# Designs at the p063 strand-and-helix site

The site on p063 posed a mixed chemical problem. Its exposed strand edge could pair with a binder strand, but the side chains around it were largely nonpolar, and charged residues of both signs sat at the rim. A binder therefore had to cover greasy surface, satisfy backbone polar groups and match charges. No experiment informed these notes: the structures and the binding effects are all computational predictions.

Target, p063 (possibly one domain of a longer protein): MNRIVASAVRYNGITFSMPAPARHSDILRPLYDLSETTAICCEQGFLTDTGEFLGRIGAKQLVKDMSQPTIRDTHRTELFSEDLW

Starting minibinder, 68 residues: MKDVVVFELRLEELIEHIEKNPGKGYVFYIQLDENDPVYVIDFKNEDALTKFYSKVLKKIIKKHEEKQ

Computed backbone of the complex, before any changes:
Amino acid sequence: MNRIVASAVRYNGITFSMPAPARHSDILRPLYDLSETTAICCEQGFLTDTGEFLGRIGAKQLVKDMSQPTIRDTHRTELFSEDLW
Amino acid sequence: MKDVVVFELRLEELIEHIEKNPGKGYVFYIQLDENDPVYVIDFKNEDALTKFYSKVLKKIIKKHEEKQ
Repeated sequence: MNRIVASAVRYNGITFSMPAPARHSDILRPLYDLSETTAICCEQGFLTDTGEFLGRIGAKQLVKDMSQPTIRDTHRTELFSEDLW
Repeated sequence: MKDVVVFELRLEELIEHIEKNPGKGYVFYIQLDENDPVYVIDFKNEDALTKFYSKVLKKIIKKHEEKQ
């Protein structure tokens, strides 16, 4: 796995994602309509180029390890979609 | 005409689809299990997203739960 390709959230083994420039709020809004508990309990993260889910910390590490281009560089340990698009 | 299209992709097709549809805020991907297809919900416009998204999503999640 070499790069982050999309914003994603994960709930109970299910990964939900949308293409860039979508952010986590774009994914969570319709999940909230389905179930407030589903939206609140989702882990926010990212989808990789192999289709795997990484949390924000793992995704930040992947971006650093693979030197993926960003539009915003920060010292934070968590990746945010604003860092990429 | 339909405002929402639902279809399936293999996991290997998912990444190609994401890359071919940049800037589309109306496409949603659902990955249930590594052995299941990826479900794609393609909303043709923002109004379709608001109106039908939870209904379609409920059907997909319910179907997944019934497999368990």

The starting design was the first baseline. Its strand 2 paired with the target strand holding T15 and S17. Binder F28 and I30 packed on target F16, and helix 2 covered target P30, L31 and L34. On helix 1, binder E19 formed a salt bridge with target R3.

## G23A/H64Y

Binder G23, in a loop, shared a backbone-backbone H-bond with target A20. Binder H64, on helix 2, packed on target I14. Both were changed together.

Put simply, G23A/H64Y was predicted to make this binder stick to the target much less tightly, so the baseline stood. The model gave no reliable placement for the new side chains, so the contacts could not explain the drop or divide it between the mutations.

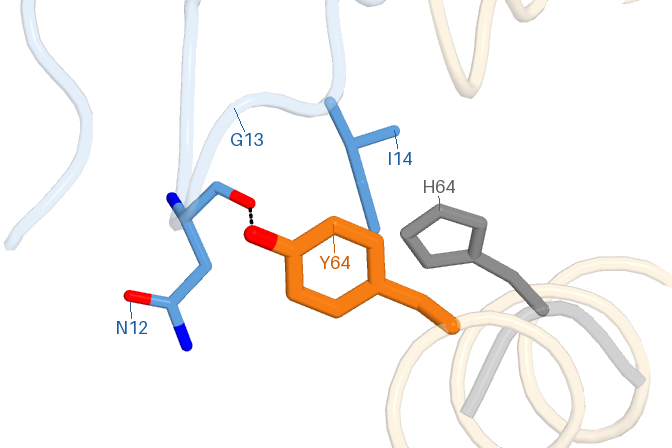
Close-up of H64Y near target N12, G13 and I14, with the old side chain in gray, the new one in orange and the target's residues in blue. These views use one predicted model apiece and draw its polar contacts as dashes; the description keeps to bonds found in a majority of the models.

## E19D/I30K

Binder E19 held its salt bridge with target R3, while I30, on strand 2, packed on target F16. E19D kept the negative charge on a shorter side chain; I30K put a positive charge where a nonpolar group had been.

With the starting design as the baseline, E19D/I30K was predicted to lower affinity for the target by a wide margin, and it was not kept. The pose was again unreliable. Lysine's charge was probably a poor match for the surface of F16, though the pair was not separated.

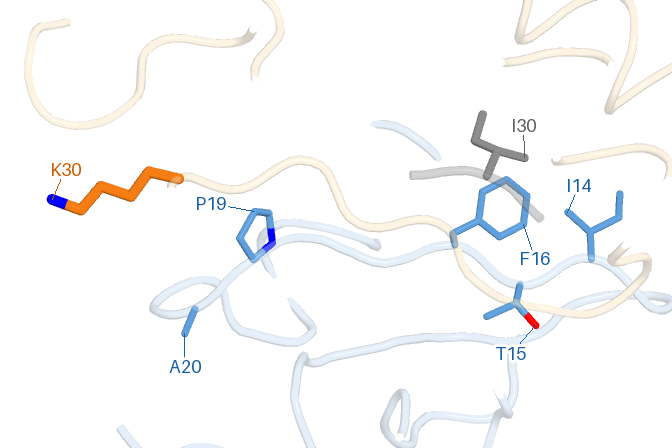
Close-up of I30K laid onto the earlier design's pose, with target I14, T15, F16, P19 and A20.

## P22I/L32N

Binder P22, in the loop before strand 2, made only slight contact with target A20. L32, on strand 2, packed on target I14. The first mutation added a larger nonpolar side chain; the second swapped a nonpolar one for a polar one.

Per the model, P22I/L32N probably left recognition of the target about as it was, and the baseline stayed unchanged. I22 packed on A20, while N32 only grazed target G13. Nearby, binder D33 gained a backbone-backbone H-bond with G13. These gains may have offset the lost I14 contact.

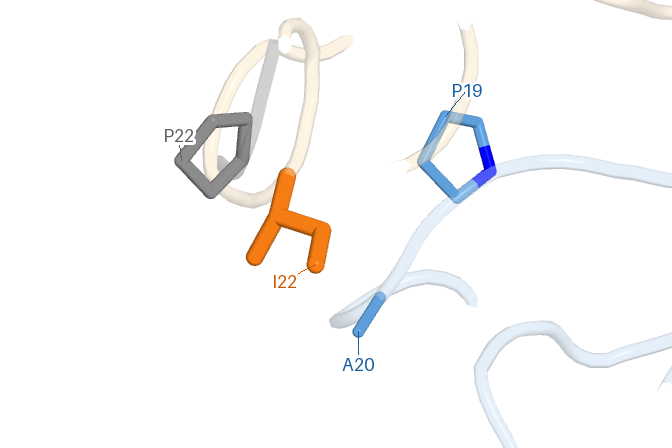
Close-up of P22I, with target P19 and A20.

## V27F/Q31L

Both mutations fell on strand 2. Binder V27 packed on target P19. Q31 packed on target T15, paired with it backbone to backbone, and used its side chain to H-bond to the backbone of G51.

V27F/Q31L, when placed in the baseline, was predicted to shift binding to the target favorably, and both mutations were carried forward. F27 still packed on P19. L31 kept its T15 contacts but gave up the side-chain H-bond to G51. Leucine may be cheaper to bury than glutamine, although this design could not show which mutation helped.

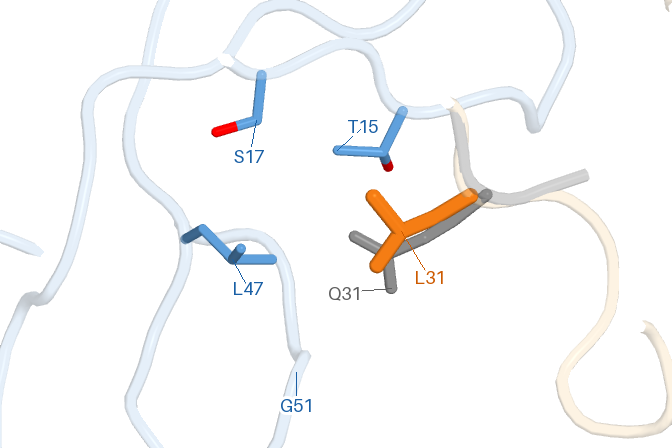
Close-up of Q31L, with target T15, S17, L47 and G51.

## F27P/L57M

Binder F27 packed on target P19 from strand 2; L57, on helix 2, packed on target P30 and L34. The design put proline at 27 and the more flexible methionine at 57.

Put simply, F27P/L57M was predicted to make this binder stick to the target more tightly, and both mutations joined the baseline. P27 kept the P19 contact and M57 kept L34, while binder Y53 now packed on target P30 and L31. The contacts did not settle which mutation mattered.

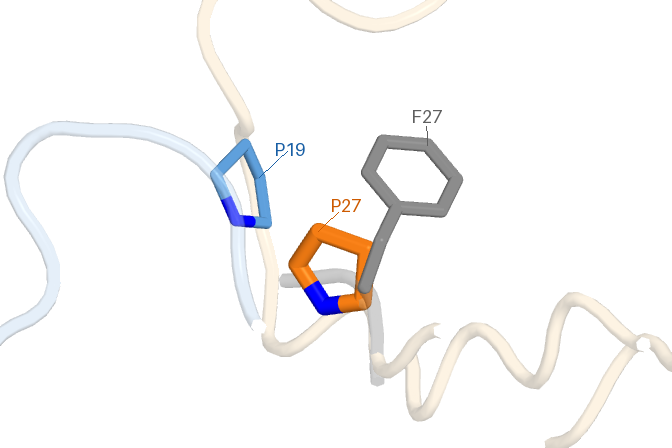
Close-up of F27P, with target P19.

## L32I/Y53V

Binder L32 packed on target I14. Y53, on helix 2, packed on target P30, L31 and L34. Isoleucine kept the size of leucine but moved its branch; valine was much smaller than tyrosine.

With the updated design as the baseline, L32I/Y53V was predicted to lower affinity for the target sharply, and it was set aside. I32 only grazed G13 and I14, and V53 kept P30 alone. Valine was probably too short to cover this patch, but the share owed to each mutation stayed unknown.

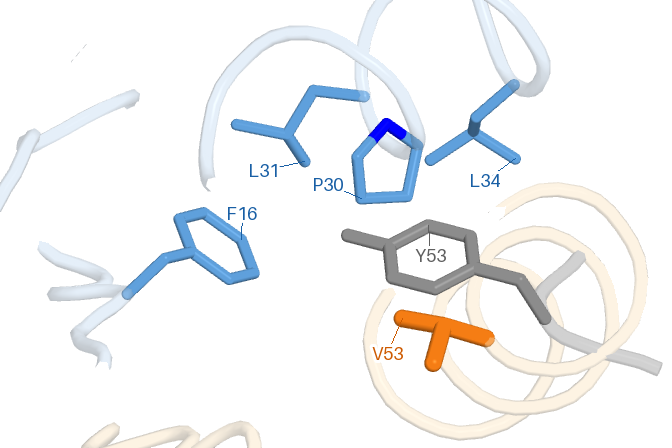
Close-up of Y53V, with target F16, P30, L31 and L34.

## I30A

This single mutation trimmed binder I30, which packed on target F16 from strand 2, to a small alanine.

Per the model, I30A probably impaired recognition of the target severely, and the baseline kept I30. A30 still touched F16, but elsewhere binder L31 lost its packing on T15 and L49 its packing on P30. Alanine likely offered too little nonpolar surface here.

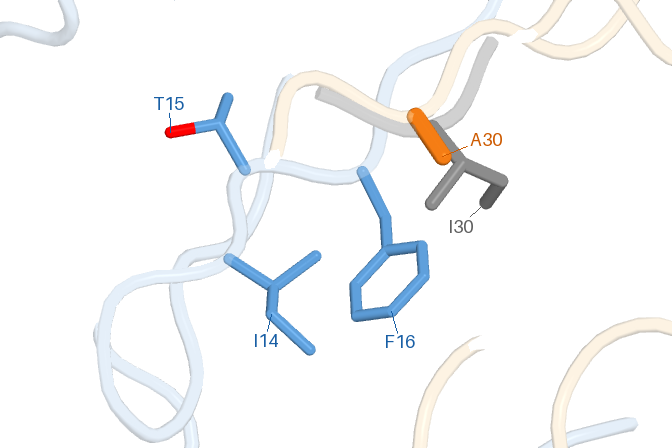
Close-up of I30A, with target I14, T15 and F16.

## S54R/K58M

Both residues sat on helix 2. Binder S54 lightly brushed target D33 and L34, and K58 packed on L34. One mutation added a long positive side chain; the other removed a positive charge.

S54R/K58M, when placed in the baseline, was predicted to shift binding to the target strongly and unfavorably, so neither mutation was kept. Yet R54 and M58 both packed on L34, and F28 gained contacts with target F16 and I27. The listed contacts did not explain the loss.

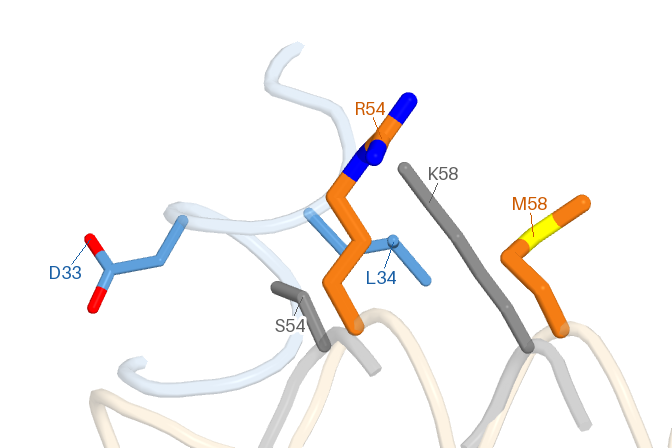
Close-up of S54R and K58M, with target D33 and L34.

## E19V

Binder E19 still held its salt bridge with target R3 from helix 1. Here it was changed alone, to an uncharged, nonpolar valine.

Put simply, E19V was predicted to make this binder stick to the target less tightly, and E19 remained in the baseline. V19 only skimmed R3 and V5, although binder I15 picked up packing on target T50 and G51. Losing the charge opposite R3 was the likeliest cause.

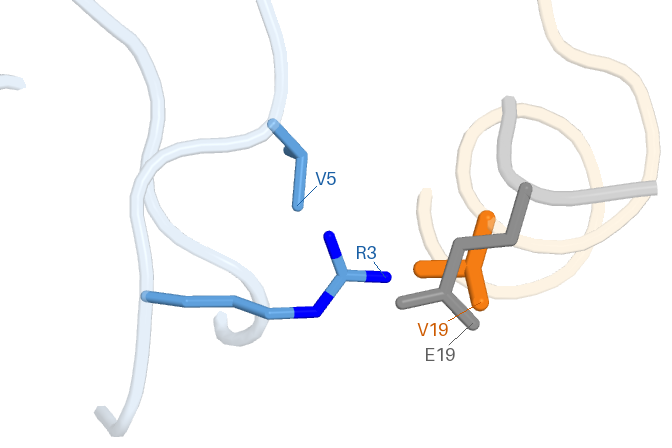
Close-up of E19V, with target R3 and V5.

## E19L/I61E

Leucine replaced the E19 that paired with target R3. On helix 2, glutamate replaced binder I61, which packed on target I14.

With the same baseline, E19L/I61E was predicted to lower affinity for the target by a large step, and it was dropped. L19 lost the salt bridge and E61 barely met I14. An acidic side chain probably suited that nonpolar spot poorly, but the design changed both sites at once.

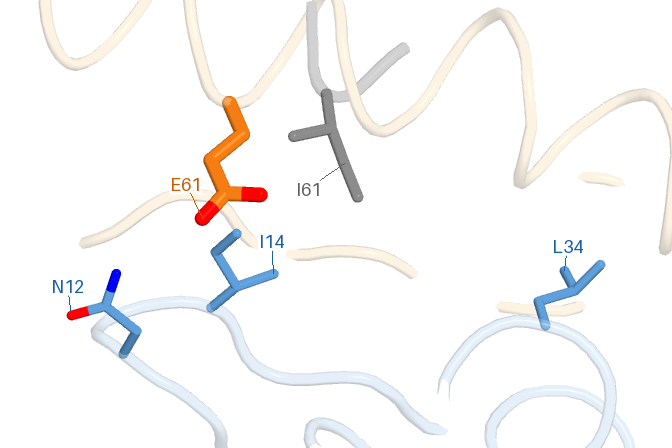
Close-up of I61E, with target N12, I14 and L34.

## Y29A/L32I

Binder Y29, on strand 2, packed on target S17, M18 and P19 and shared a backbone-backbone H-bond with S17. L32 packed on target I14. Alanine removed nearly all of the tyrosine side chain.

Per the model, Y29A/L32I probably impaired recognition of the target badly, leaving the baseline in place. No trustworthy pose came back. Loss of the broad aromatic surface at 29 may have contributed, though L32I could not be ruled out.

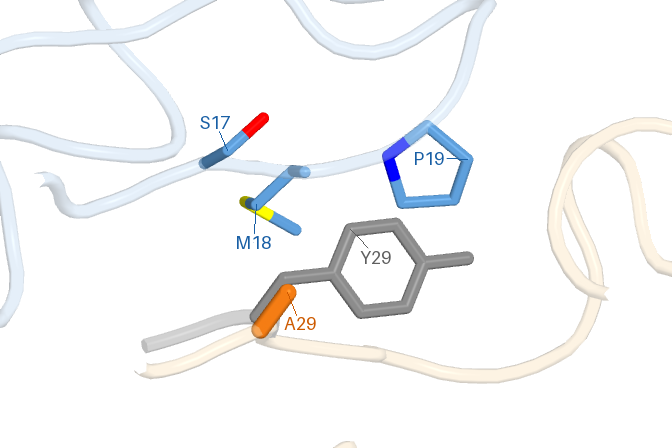
Close-up of Y29A laid onto the earlier design's pose, with target S17, M18 and P19.

## E19Y/K58M

Binder E19, paired with target R3, became a large aromatic residue, and K58, packed on target L34, became methionine.

E19Y/K58M, when placed in the baseline, was predicted to shift binding to the target far in the unfavorable direction, and it was not adopted. Y19 made only glancing contact with R3, V5 and D49, while M58 kept L34. The missing negative charge opposite R3 offered a partial explanation at most.

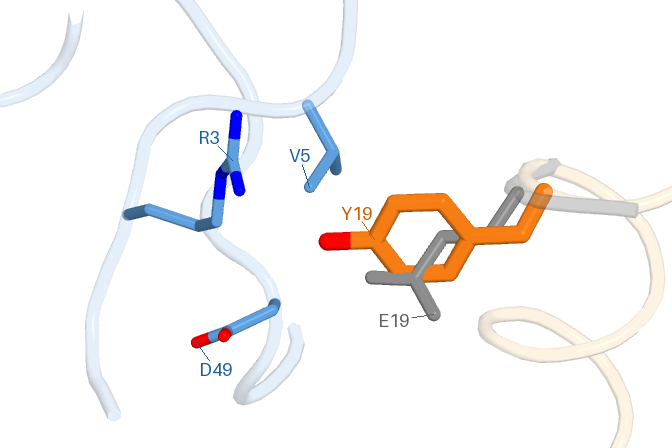
Close-up of E19Y, with target R3, V5 and D49.

## L32W

Changed alone this time, binder L32 gave up its modest side chain, packed on target I14, for the much larger tryptophan.

Put simply, L32W was predicted to make this binder stick to the target far less tightly, and L32 stayed. W32 still packed on I14, and binder E46 even gained a salt bridge with target R29. The side chain's bulk may have been hard to accommodate, since the contact itself survived.

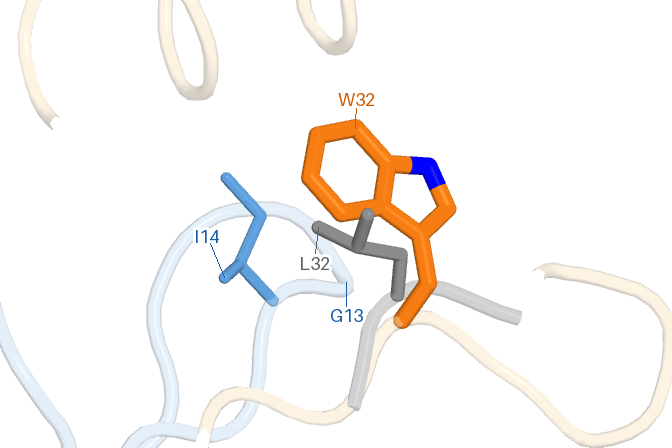
Close-up of L32W, with target G13 and I14.

## L14V

Binder L14, on helix 1, made only slight contact with target L47. Valine kept the nonpolar character and shortened the side chain.

With the baseline otherwise untouched, L14V was predicted to lower affinity for the target greatly, and it was rejected. V14 had no steady target contact. So small a loss at the interface did not account for so large a drop.

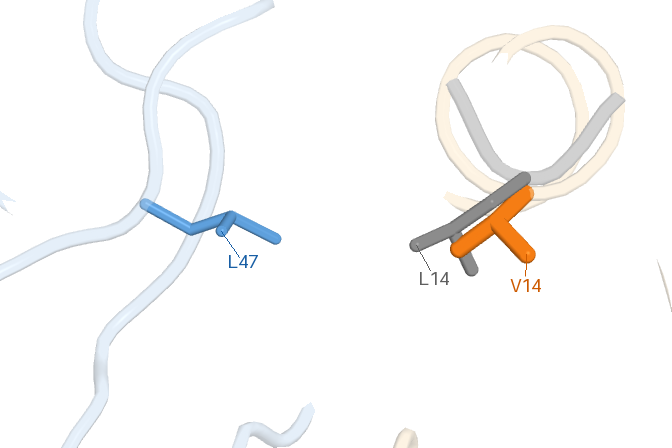
Close-up of L14V, with target L47.

## Y53M

Binder Y53, on helix 2, packed on target P30, L31 and L34. The single mutation exchanged its aromatic ring for a flexible, nonpolar chain.

Per the model, Y53M probably enhanced recognition of the target, and it entered the baseline. M53 packed on M18 and P30, giving up L31 and L34. Elsewhere, F28 gained F16, and the backbone of Y29 gained a further H-bond to S17. Methionine's flexibility may have suited this nonpolar patch.

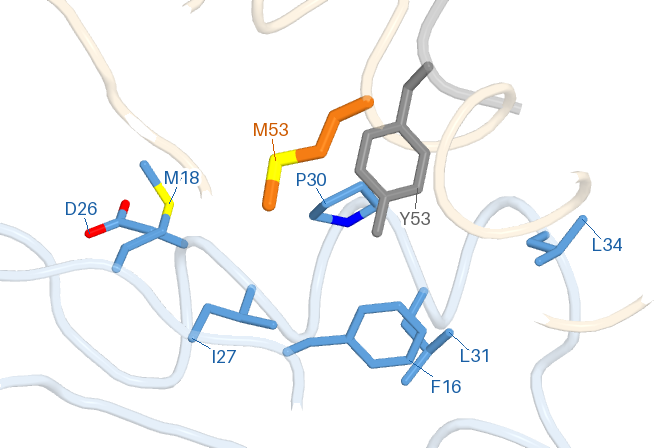
Close-up of Y53M, with target F16, M18, D26, I27, P30, L31 and L34.

## Y29R/M57S

Binder Y29 packed on target P19 and H-bonded to S17 through its backbone. M57 packed on target F16, P30 and L31. Arginine brought charge to the first site; serine brought a small polar group to the second.

Y29R/M57S, when placed in the new baseline, was predicted to shift binding to the target heavily and unfavorably, and it was discarded. The pose was too uncertain to read contacts. Both mutations removed nonpolar surface, a plausible shared cause.

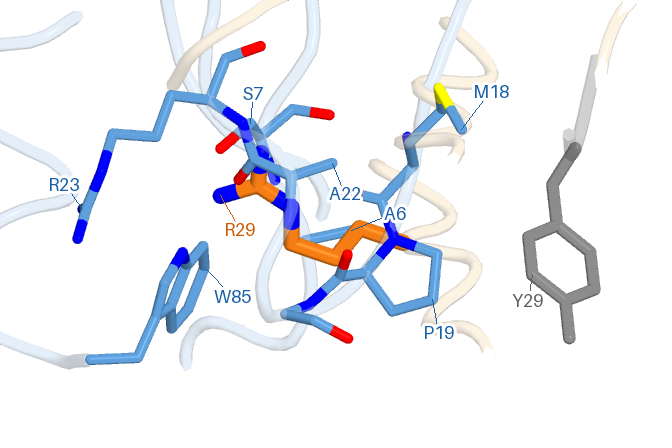
Close-up of Y29R laid onto the earlier design's pose, with target A6, S7, M18, P19, A20, A22, R23 and W85.

## H64Y

In this baseline, binder H64 packed on target I14 and its side chain H-bonded to the backbone of N12. The tyrosine swap now stood alone.

Put simply, H64Y was predicted to make this binder stick to the target much less tightly, and histidine was retained. Y64 held no steady target contact, and the added backbone H-bond from Y29 to S17 disappeared. The larger ring probably fitted poorly.

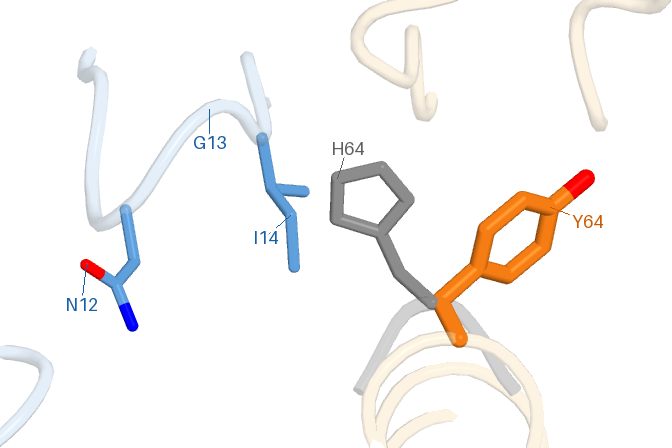
Close-up of H64Y on its own, with target N12, G13 and I14.

## L11K/H64Y

Binder L11, on helix 1, lightly touched target T50 and G51. It became lysine, alongside the same tyrosine swap at H64.

With Y53M still in the baseline, L11K/H64Y was predicted to lower affinity for the target, and neither mutation was kept. K11 packed on G51 and Y64 on I14, but the H-bond to N12 was gone, as was binder E34's salt bridge with target R10. Keeping I14 was evidently not enough in the model.

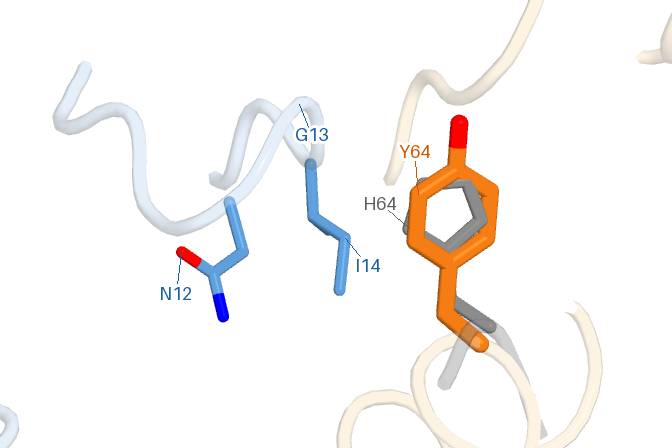
Close-up of H64Y in the design with L11K, with target N12, G13 and I14.

## The best design

The Y53M design remained the overall best. Relative to the start it carried V27P, Q31L, Y53M and L57M, and its predicted binding was far better.

Final sequence: MKDVVVFELRLEELIEHIEKNPGKGYPFYILLDENDPVYVIDFKNEDALTKFMSKVMKKIIKKHEEKQ

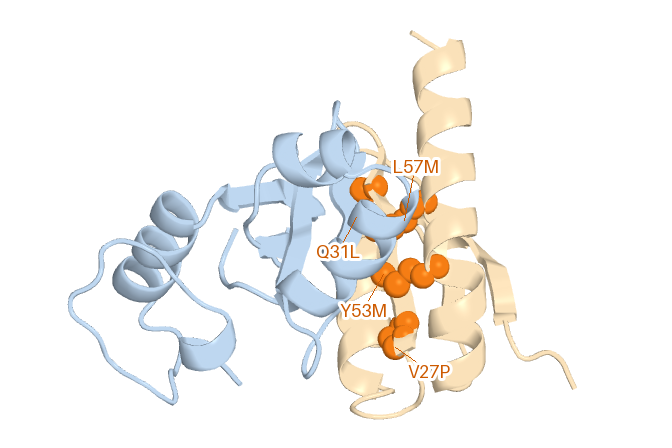
The whole final complex, with the target in pale blue, the binder in pale orange and the side chains that differ from the start as orange spheres.

## What this target wants from a binder

The predictions favor a nonpolar strand 2 lying along the target strand. I30 should stay large and nonpolar against F16: alanine alone was costly. Y29 pairs with S17 and covers P19; alanine and arginine both fared badly there, but always with a second mutation. Leucine at 31 and proline at 27 belong to the best design, though neither was tested alone.

At 32, leucine is the safer choice. Tryptophan alone was costly, yet asparagine was tolerated alongside P22I, so a nonpolar contact with I14 may not be essential.

On helix 2, the predictions favor methionine at 53 over tyrosine, and a nonpolar residue at 57 and 61, with less certainty at those two. Histidine at 64 should stay, since tyrosine alone was costly. K58 is best left in place, although its replacement was never isolated.

On helix 1, a negative charge at 19 suits R3; valine alone weakened predicted binding, and E19D remains unresolved. L14 also deserves caution: its contact is slight, but even valine was predicted to do great harm, for reasons the interface does not reveal.